# Designing a nanobody against GVINP1

The target is human interferon-induced very large GTPase 1 (GVINP1).

Target sequence: DKRLFVLSILGLQSSGKSTVLNALFGLQFTVSAGKCTQGAYMQLLKVEETFTEELGFDFVLAVDTEGLRAPEHSNKSKDRDNELVTFVIGLANLTLINIFGENPSEMQDILQIVVQAFLRMKQVKIFPSCLFVHQNVGEATATDQTMDGRRRLEQKLDEMAAIAAEQEQCLDVTCFSDVIRFDVNTHVYYFAHLWDGNPPMAPPNPRYSHNVQQLKSRILMTATQESRGNIMKISDVKSRVQ

Starting nanobody, numbered sequentially along the chain: QVQLQESGGGLVQPGSSLRLSCAASGFTFDYYGMHWVRQAPGKGPEWVSSISKSGGYTKYATSVKGRFSISRDNPSKTLYLQMNSLRPEDSAVYYCAAGFLYDSSGSPDYRGQGTQVTVSS

The two are predicted to dock like this:
């Protein structure tokens, strides 16, 4: 039976999640991927046979979600978003949280849902990994305060963890690092120029390509670490999805 | 920045040997499987050989099996290709590449600029 590393991406509708997955893996999710009944799309990627024994997995399951906060479901979308986020985070070994920094209110809501989902995973002793991909950080070059931006994000996540811990009655959680393994300096990636221009444009931009390469390296490192004890078989994943 | 710099190419006679090197930097070399790919003028890329991240597993294209040997030195972040019994059809630009999803229709994660190997009398 084949071993499977599950990678997912979460983010707002029209935030460029599929473009990031395409840049990372050359994926096209509209044709070959099956739509899951929970609003997720999945595609299976084969690992080169030469590498499977040392990596500890044979396939990567790439999971893309339909956008959060779908326009026609404003009030009910929070319950649906919560269910989708919880499902995807619970399924994946590594989840990329795609943040498009143009609406602070929507960003806060999405982050709160994500933090609550991770806290719920902790309560059932499922420990998925997470990376934040922050795109179009509002002219990042004009705010050469990326360290300050990281500190503000960390503070916000800590506040959200405290709120979620109170709501879930988790006495042992006071900050986001209590919820999951997280270091704001190594778990946050910034893509300042991803959306400068035509969203469907090919990713030959050298600066964009460099950031994608750094993210690819981190994903591979995480997958290698996960293969030592958390990798599921394909049959197990089919059970959980059903 | 990620850099893969190939070297060791040249003009040689049929039956000769060459050793190609690829110096890597800007990424965690030990986490990546590595490949050699070649491209002759007017042809598409041809996979030549792959080696796992530890060096314990290797694979070769049938056209080079028995003549070429891939190896790596992780402390020095260097990939090698020993090419023996060279033939005119081995003439190509040889590229070093990194990635674990290479064998399908996907591109490698990283590729160098290549080194020219020309085998002719």
């Amino acid at each position: 039976d084949k071993r499977l590393f599950v990678l997912s991406i979460l983010g707002l509708q029209s935030s460029g999640k599929s473009t990031v997955l395409n840049a990372l893996f050359g994926l096209q999710f509209t044709v070959s991927a099956g739509k899951c009944t929970q609003g997720a799309y999945m595609q299976l990627l084969k690992v080169e046979e030469t590498f499977t024994e040392e990596l500890g997995f044979d396939f990567v399951l790439a999971v893309d979600t339909e956008g959060l906060r779908a326009p026609e479901h404003s009030n009910k979308s929070k319950d649906r978003d919560n269910e989708l986020v919880t499902f995807v985070i619970g399924l994946a070994n590594l989840t990329l949280i795609n943040i498009f920094g143009e609406n602070p209110s929507e960003m806060q809501d999405i982050l709160q849902i994500v933090v609550q989902a991770f806290l719920r995973m902790k309560q059932v002793k499922i420990f998925p990994s997470c990376l934040f991909v922050h795109q179009n950080v509002g002219e990042a070059t004009a705010t050469d305060q990326t360290m300050d931006g990281r500190r503000r994000l960390e503070q916000k996540l800590d506040e959200m963890a405290a709120i979620a811990a109170e709501q879930e009655q988790c006495l042992d959680v006071t900050c986001f690092s209590d919820v999951i393994r997280f270091d704001v300096n190594t778990h946050v990636y910034y893509f300042a120029h991803l959306w400068d221009g035509n969203p469907p444009m090919a990713p030959p931009n050298p600066r964009y390509s460099h950031n994608v390469q750094q993210l690819k390296s981190r994903i591979l490192m995480t997958a290698t670490q996960e293969s030592r004890g958390n990798i599921m078989k394909i049959s197990d994943v089919k059970s959980r999805v059903q | 920045q990620v850099q893969l710099q190939e070297s060791g190419g040249g003009l040689v006679q049929p039956g000769s040997s060459l050793r190609l090197s690829c110096a890597a930097s800007g990424f965690t070399f030990d986490y990546y499987g590595m490949h050699w790919v070649r491209q002759a003028p007017g042809k598409g890329p041809e996979w030549v050989s792959s080696i796992s991240k530890s060096g314990g597993y290797t694979k070769y294209a049938t056209s080079v099996k028995g003549r070429f040997s891939i190896s790596r030195d992780n402390p020095s972040k260097t990939l090698y290709l020993q090419m023996n019994s060279l033939r005119p059809e081995d003439s190509a630009v040889y590229y070093c590449a990194a990635g674990f999803l290479y064998d399908s229709s996907g591109s490698p994660d990283y590729r160098g600029q290549g080194t020219q190997v020309t085998v002719s009398s």

All structures and outcomes here are computed predictions, and none is measured in an assay.

## 1. Positions 50, 101 and 110

The mutant with tyrosine in place of Ser50 in CDR2, plus arginine in place of Leu101 and lysine in place of Tyr110 in CDR3, is predicted to bind as poorly as the starting nanobody. Neither has a reliable placement on the target, so there are no contacts to interpret. The starting sequence remains the parent, the design on which the next mutant is built.

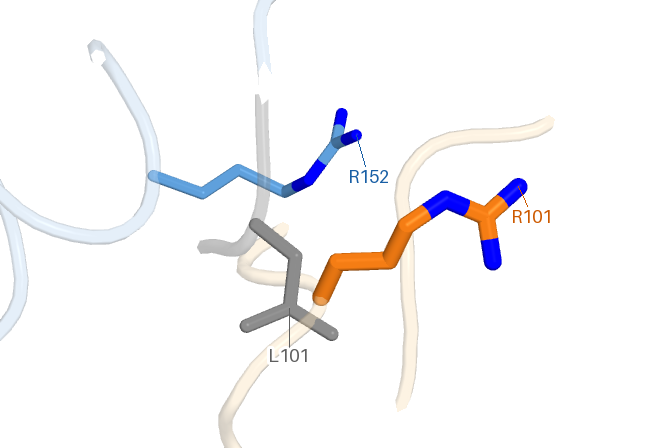
Arginine (orange) in place of Leu101 (gray), with target Arg152 (blue) and the parent overlaid on the mutant's pose. Dashes in these pictures mark polar contacts in a single prediction; a bond that most other predictions lack is treated as absent in the text.

## 2. Positions 59, 101 and 107

With arginine in place of Lys59, valine in place of Leu101 and histidine in place of Ser107, predicted binding improves greatly. The nanobody now settles on a defined site, where Arg59 of CDR2 forms a salt bridge with target Glu48, rests against Glu49 and hydrogen-bonds to Thr50. In CDR3, Val101 only grazes target Lys46, and His107 has no lasting contact.

Arginine's broad, positively charged tip plausibly suits this acidic patch, although no substitution is tested alone. This mutant becomes the parent.

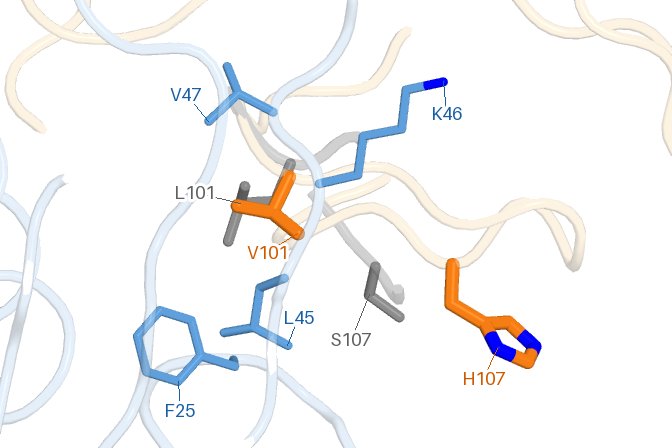
Valine in place of Leu101 and histidine in place of Ser107, with target Phe25, Leu45, Lys46 and Val47.

## 3. Positions 33, 58 and 101

The sequence containing phenylalanine in place of Gly33, tyrosine in place of Thr58 and glutamate in place of Val101 is predicted to bind far more loosely. In the parent, Gly33 (CDR1), Thr58 (CDR2) and Val101 lightly touch target Phe51, Thr50 and Lys46, respectively. The mutant no longer docks convincingly. The new rings may lack room, or glutamate may be repelled by the acidic patch. The parent stays.

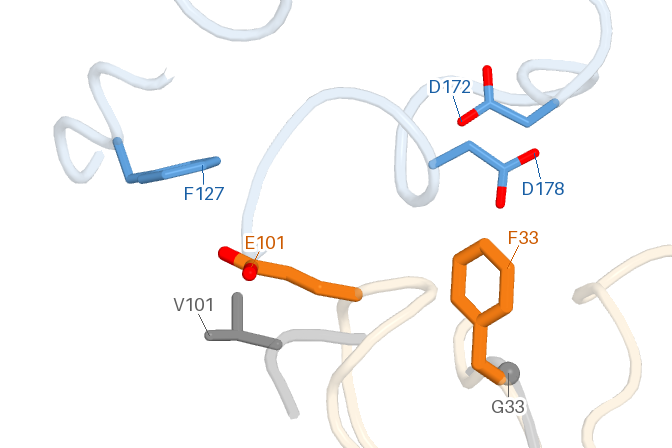
Glutamate in place of Val101 and phenylalanine in place of Gly33, with target Phe127, Asp172 and Asp178 and the parent overlaid.

## 4. Positions 32, 51 and 99

Introduced together, threonine in place of Tyr32, phenylalanine in place of Ile51 and tyrosine in place of Gly99 severely compromise predicted affinity. The parent's Tyr32 (CDR1) skims target Gln213, Lys216 and Ser217, while its Ile51 (CDR2) and Gly99 (CDR3) both brush target Phe51. The defined pose disappears, perhaps because added bulk crowds that phenylalanine. A light contact need not mean spare room. The parent is kept.

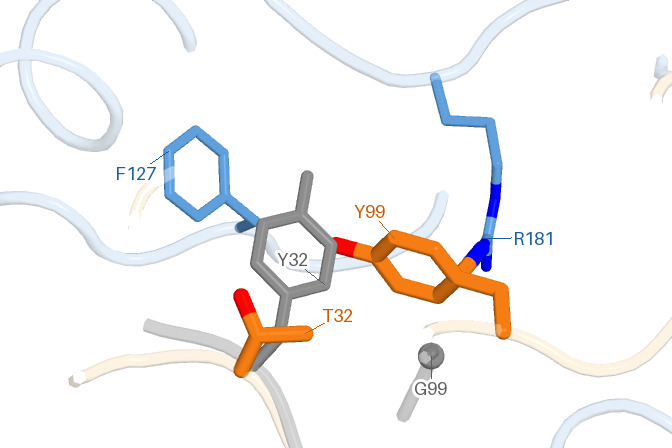
Tyrosine in place of Gly99 and threonine in place of Tyr32, with target Phe127 and Arg181 and the parent overlaid.

## 5. Positions 100, 101 and 103

The CDR3 mutant with leucine in place of Phe100, phenylalanine in place of Val101 and serine in place of Asp103 is predicted to be a far stronger binder than the parent. Leu100 covers less of the target than phenylalanine does, but retains the packing against target Leu55 and Leu220 and the backbone hydrogen bond with Glu48. Where valine hardly reaches the surface, Phe101 lies against target Phe25, Leu45, Lys46, Val47 and Val60. Position 103 has no stable contact in either design.

Elsewhere, binder His35 and Ser50 gain contact with target Glu48, while binder Lys53 loses a hydrogen bond to target Thr224. Covering a largely hydrophobic patch with Phe101 is a likely explanation, though the substitutions are not separated. This mutant is the new parent.

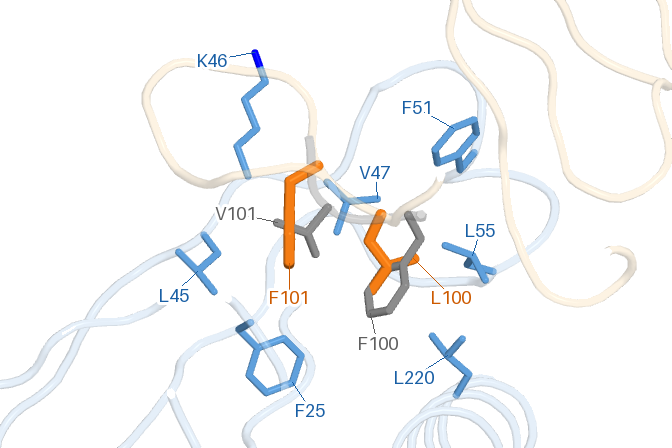
Leucine in place of Phe100 and phenylalanine in place of Val101, with target Phe25, Leu45, Val47, Leu55 and Leu220.

## 6. Positions 95, 98 and 102

With phenylalanine in place of Tyr95, arginine in place of Ala98 and threonine in place of Tyr102, predicted binding deteriorates. Framework position 95 stays out of the interface. In CDR3, Arg98 reaches the target as alanine does not, hydrogen-bonding to Gln213 but approaching the positive charge of Lys216.

The pose shifts: Thr102 lies on target Phe25, Leu45 and Val60, whereas Tyr102 grazes target Glu48, and binder His35 loses its packing against target Phe51. Charge repulsion may drive this rearrangement. The parent stays.

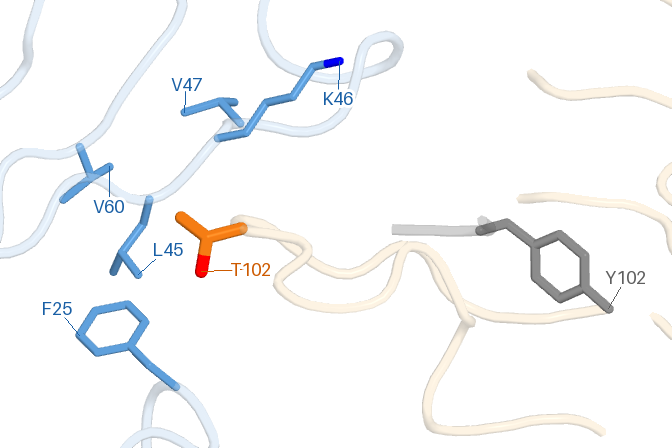
Threonine in place of Tyr102, with target Phe25, Leu45 and Val60 and the parent overlaid.

## 7. Positions 103 and 107

The sequence containing aspartate in place of Ser103 and arginine in place of His107 is predicted to bind about as tightly as the parent. Position 103 still has no lasting partner, and either residue at 107 merely brushes target Phe25 and Gly26. Binder Ser104 and Ser105 gain hydrogen bonds to the target backbone, while binder Tyr32 loses its packing against target Leu220. Neither substitution is kept.

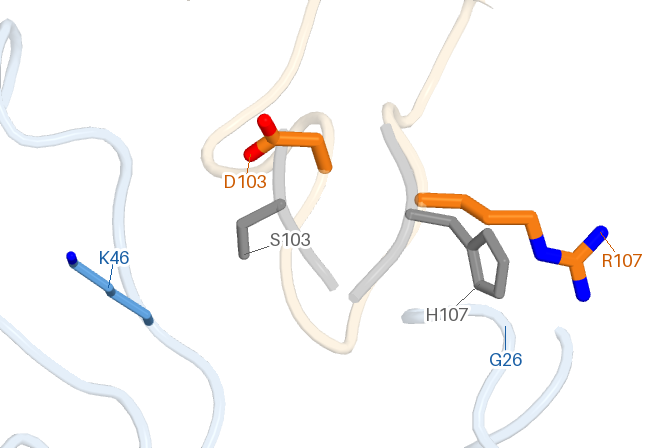
Arginine in place of His107 and aspartate in place of Ser103, with target Gly26 and Lys46.

## 8. Positions 45 and 100

Leucine in place of framework Pro45 and isoleucine in place of Leu100 slightly reduce predicted affinity. Binder position 45 remains outside the interface. Ile100 retains leucine's contacts and adds target Val47, Phe51 and Phe57, yet binder Asp109 loses its salt bridge to target Lys216, and binder Phe101 its packing against target Lys46. Such losses may outweigh the gains, so extra contacts are no guarantee of improvement. The parent is retained.

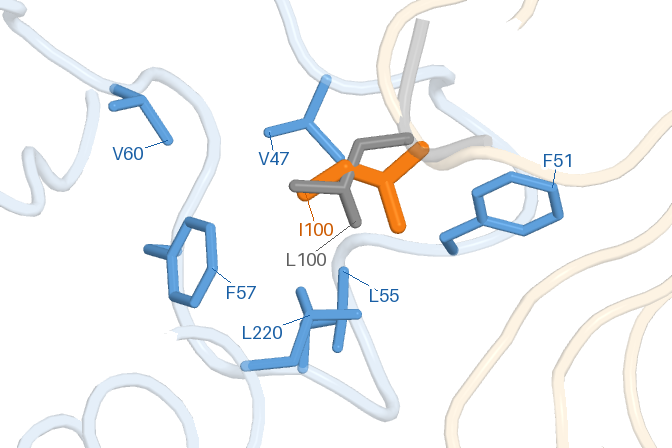
Isoleucine in place of Leu100, with target Val47, Phe51, Leu55, Phe57 and Leu220.

## 9. Position 33

The mutant with methionine in place of Gly33 is predicted to be a far weaker binder. Glycine just touches target Phe51, and this substitution alone leaves the nanobody without a reliable pose. Together with mutant 3, this suggests that a large side chain cannot fit here. Gly33 stays.

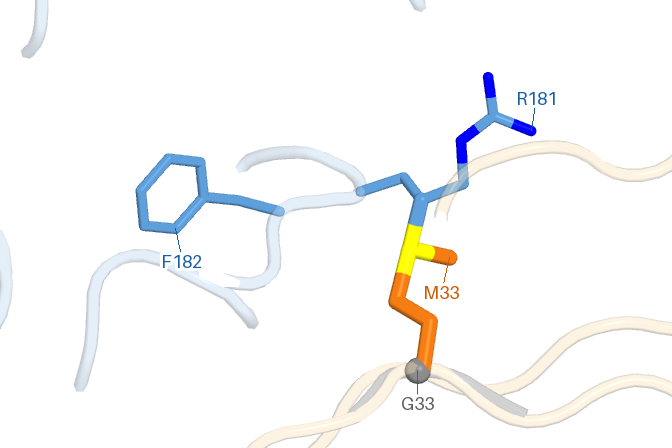
Methionine in place of Gly33, with target Arg181 and Phe182 and the parent overlaid.

## 10. Position 102

With threonine in place of Tyr102 as the only substitution, predicted binding improves slightly. Threonine sits against target Glu48, which tyrosine only skims, and binder Ser105 gains a hydrogen bond to the backbone of target Lys46. The smaller residue may let CDR3 settle more closely. The loss in mutant 6 therefore probably involves its other substitutions. This mutant becomes the parent.

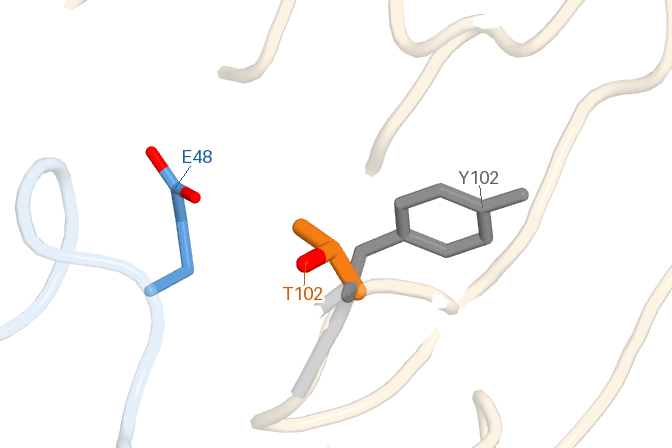
Threonine in place of Tyr102, with target Glu48.

## 11. Positions 98, 100 and 107

The sequence containing arginine in place of Ala98, isoleucine in place of Leu100 and arginine in place of His107 is predicted to bind more loosely. Arg98 again hydrogen-bonds to target Gln213 close to Lys216, and again the pose shifts. Ile100 makes backbone hydrogen bonds but lacks leucine's hydrophobic packing, while position 107 has no stable partner. The parallel with mutant 6 points to repulsion at Arg98 without isolating it. The parent stays.

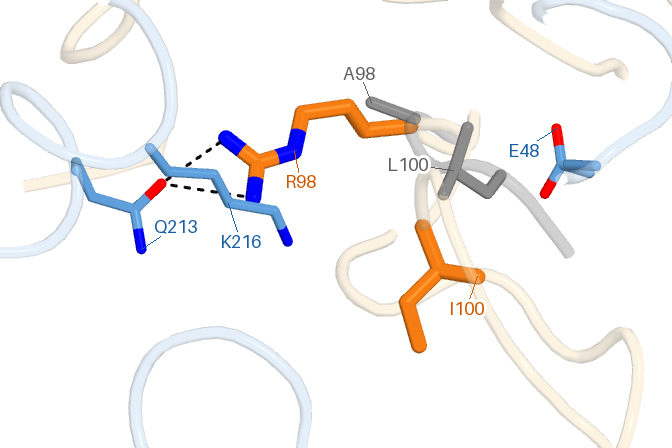
Isoleucine in place of Leu100 and arginine in place of Ala98, with target Glu48, Gln213 and Lys216 and the parent overlaid.

## 12. Positions 100 and 108

Introduced into CDR3, isoleucine in place of Leu100 and phenylalanine in place of Pro108 roughly conserve predicted affinity. Ile100 trades target Val47 for Phe51 and Phe57, and neither residue at 108 engages the target. Binder Thr102 gains a backbone hydrogen bond with target Lys46, but binder His35 and Ser50 lose their packing against target Glu48. The changes appear to cancel, and the parent is kept.

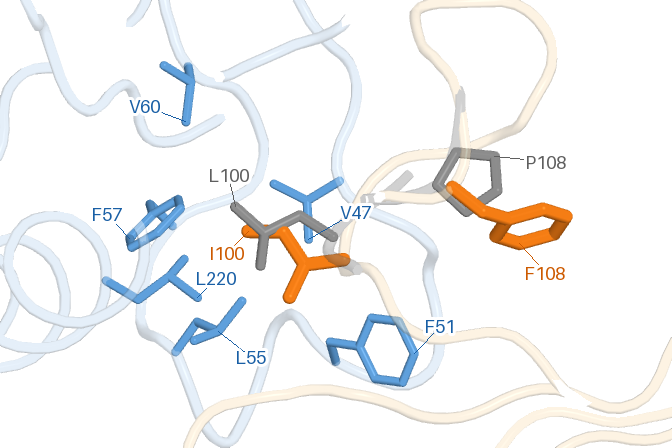
Isoleucine in place of Leu100 and phenylalanine in place of Pro108, with target Val47, Phe51, Leu55, Phe57 and Leu220.

## 13. Positions 100, 102 and 103

The mutant with isoleucine in place of Leu100, tyrosine in place of Thr102 and aspartate in place of Ser103 is predicted to be a weaker binder. Ile100 adds contacts with target Phe51 and Phe57, and position 103 remains unengaged. Tyr102 gives up threonine's close fit against target Glu48, and binder Ser105 loses its hydrogen bond to target Lys46. Undoing the gains of mutant 10 probably explains part of the decline. The parent is unchanged.

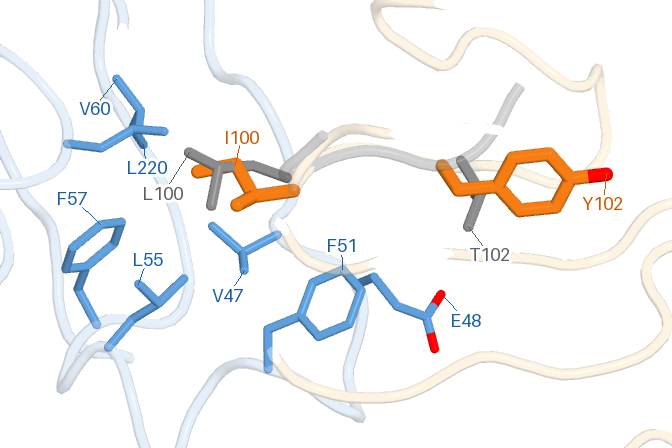
Isoleucine in place of Leu100 and tyrosine in place of Thr102, with target Glu48, Phe51, Leu55, Phe57 and Leu220.

## 14. Position 107

With arginine in place of His107, predicted binding is essentially unchanged. Unlike histidine, arginine rests against target Gly26, but binder Tyr32, Ser52 and Arg59 lose some packing, which may offset any benefit. His107 stays.

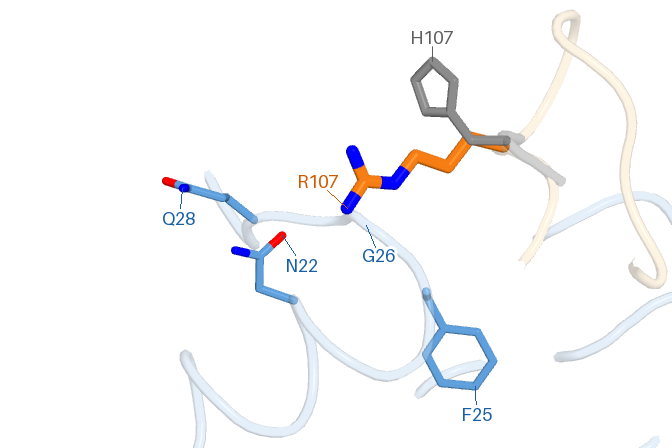
Arginine in place of His107, with target Asn22, Phe25, Gly26 and Gln28.

## What the predictions favor

Mutant 10 is the best design overall, carrying Arg59, Leu100, Phe101, Thr102, Ser103 and His107. It is predicted to bind far better than the starting nanobody, although confidence in its modelled interface is only moderate.

Final sequence: QVQLQESGGGLVQPGSSLRLSCAASGFTFDYYGMHWVRQAPGKGPEWVSSISKSGGYTRYATSVKGRFSISRDNPSKTLYLQMNSLRPEDSAVYYCAAGLFTSSSGHPDYRGQGTQVTVSS

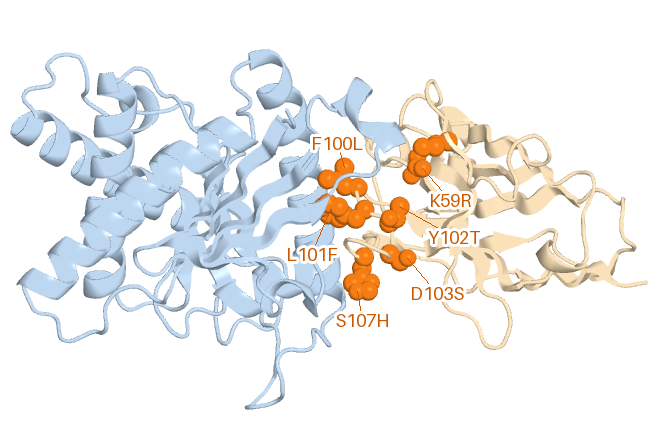
The final complex, with the target pale blue, the binder pale orange and side chains that differ from the start as orange spheres.

The predictions favor a hydrophobic center in CDR3: leucine at 100 against target Val47, Leu55 and Leu220, and an aromatic ring at 101 across target Leu45, Lys46, Val47 and Val60. At 102, compact threonine is slightly preferred to tyrosine.

Around this center, they favor complementary polar groups. Binder Arg59 pairs with target Glu48 and Glu49, binder Ser52 and Ser54 hydrogen-bond to target Glu54, and binder Asp109 pairs with target Lys216.

They argue against bulk at binder Gly33 and, less certainly, against bulk at binder positions 51 and 99 or a positive charge at 98, beside target Lys216. No mutant with isoleucine at 100 improves on its parent, and binder positions 103, 107 and 108 appear to matter little.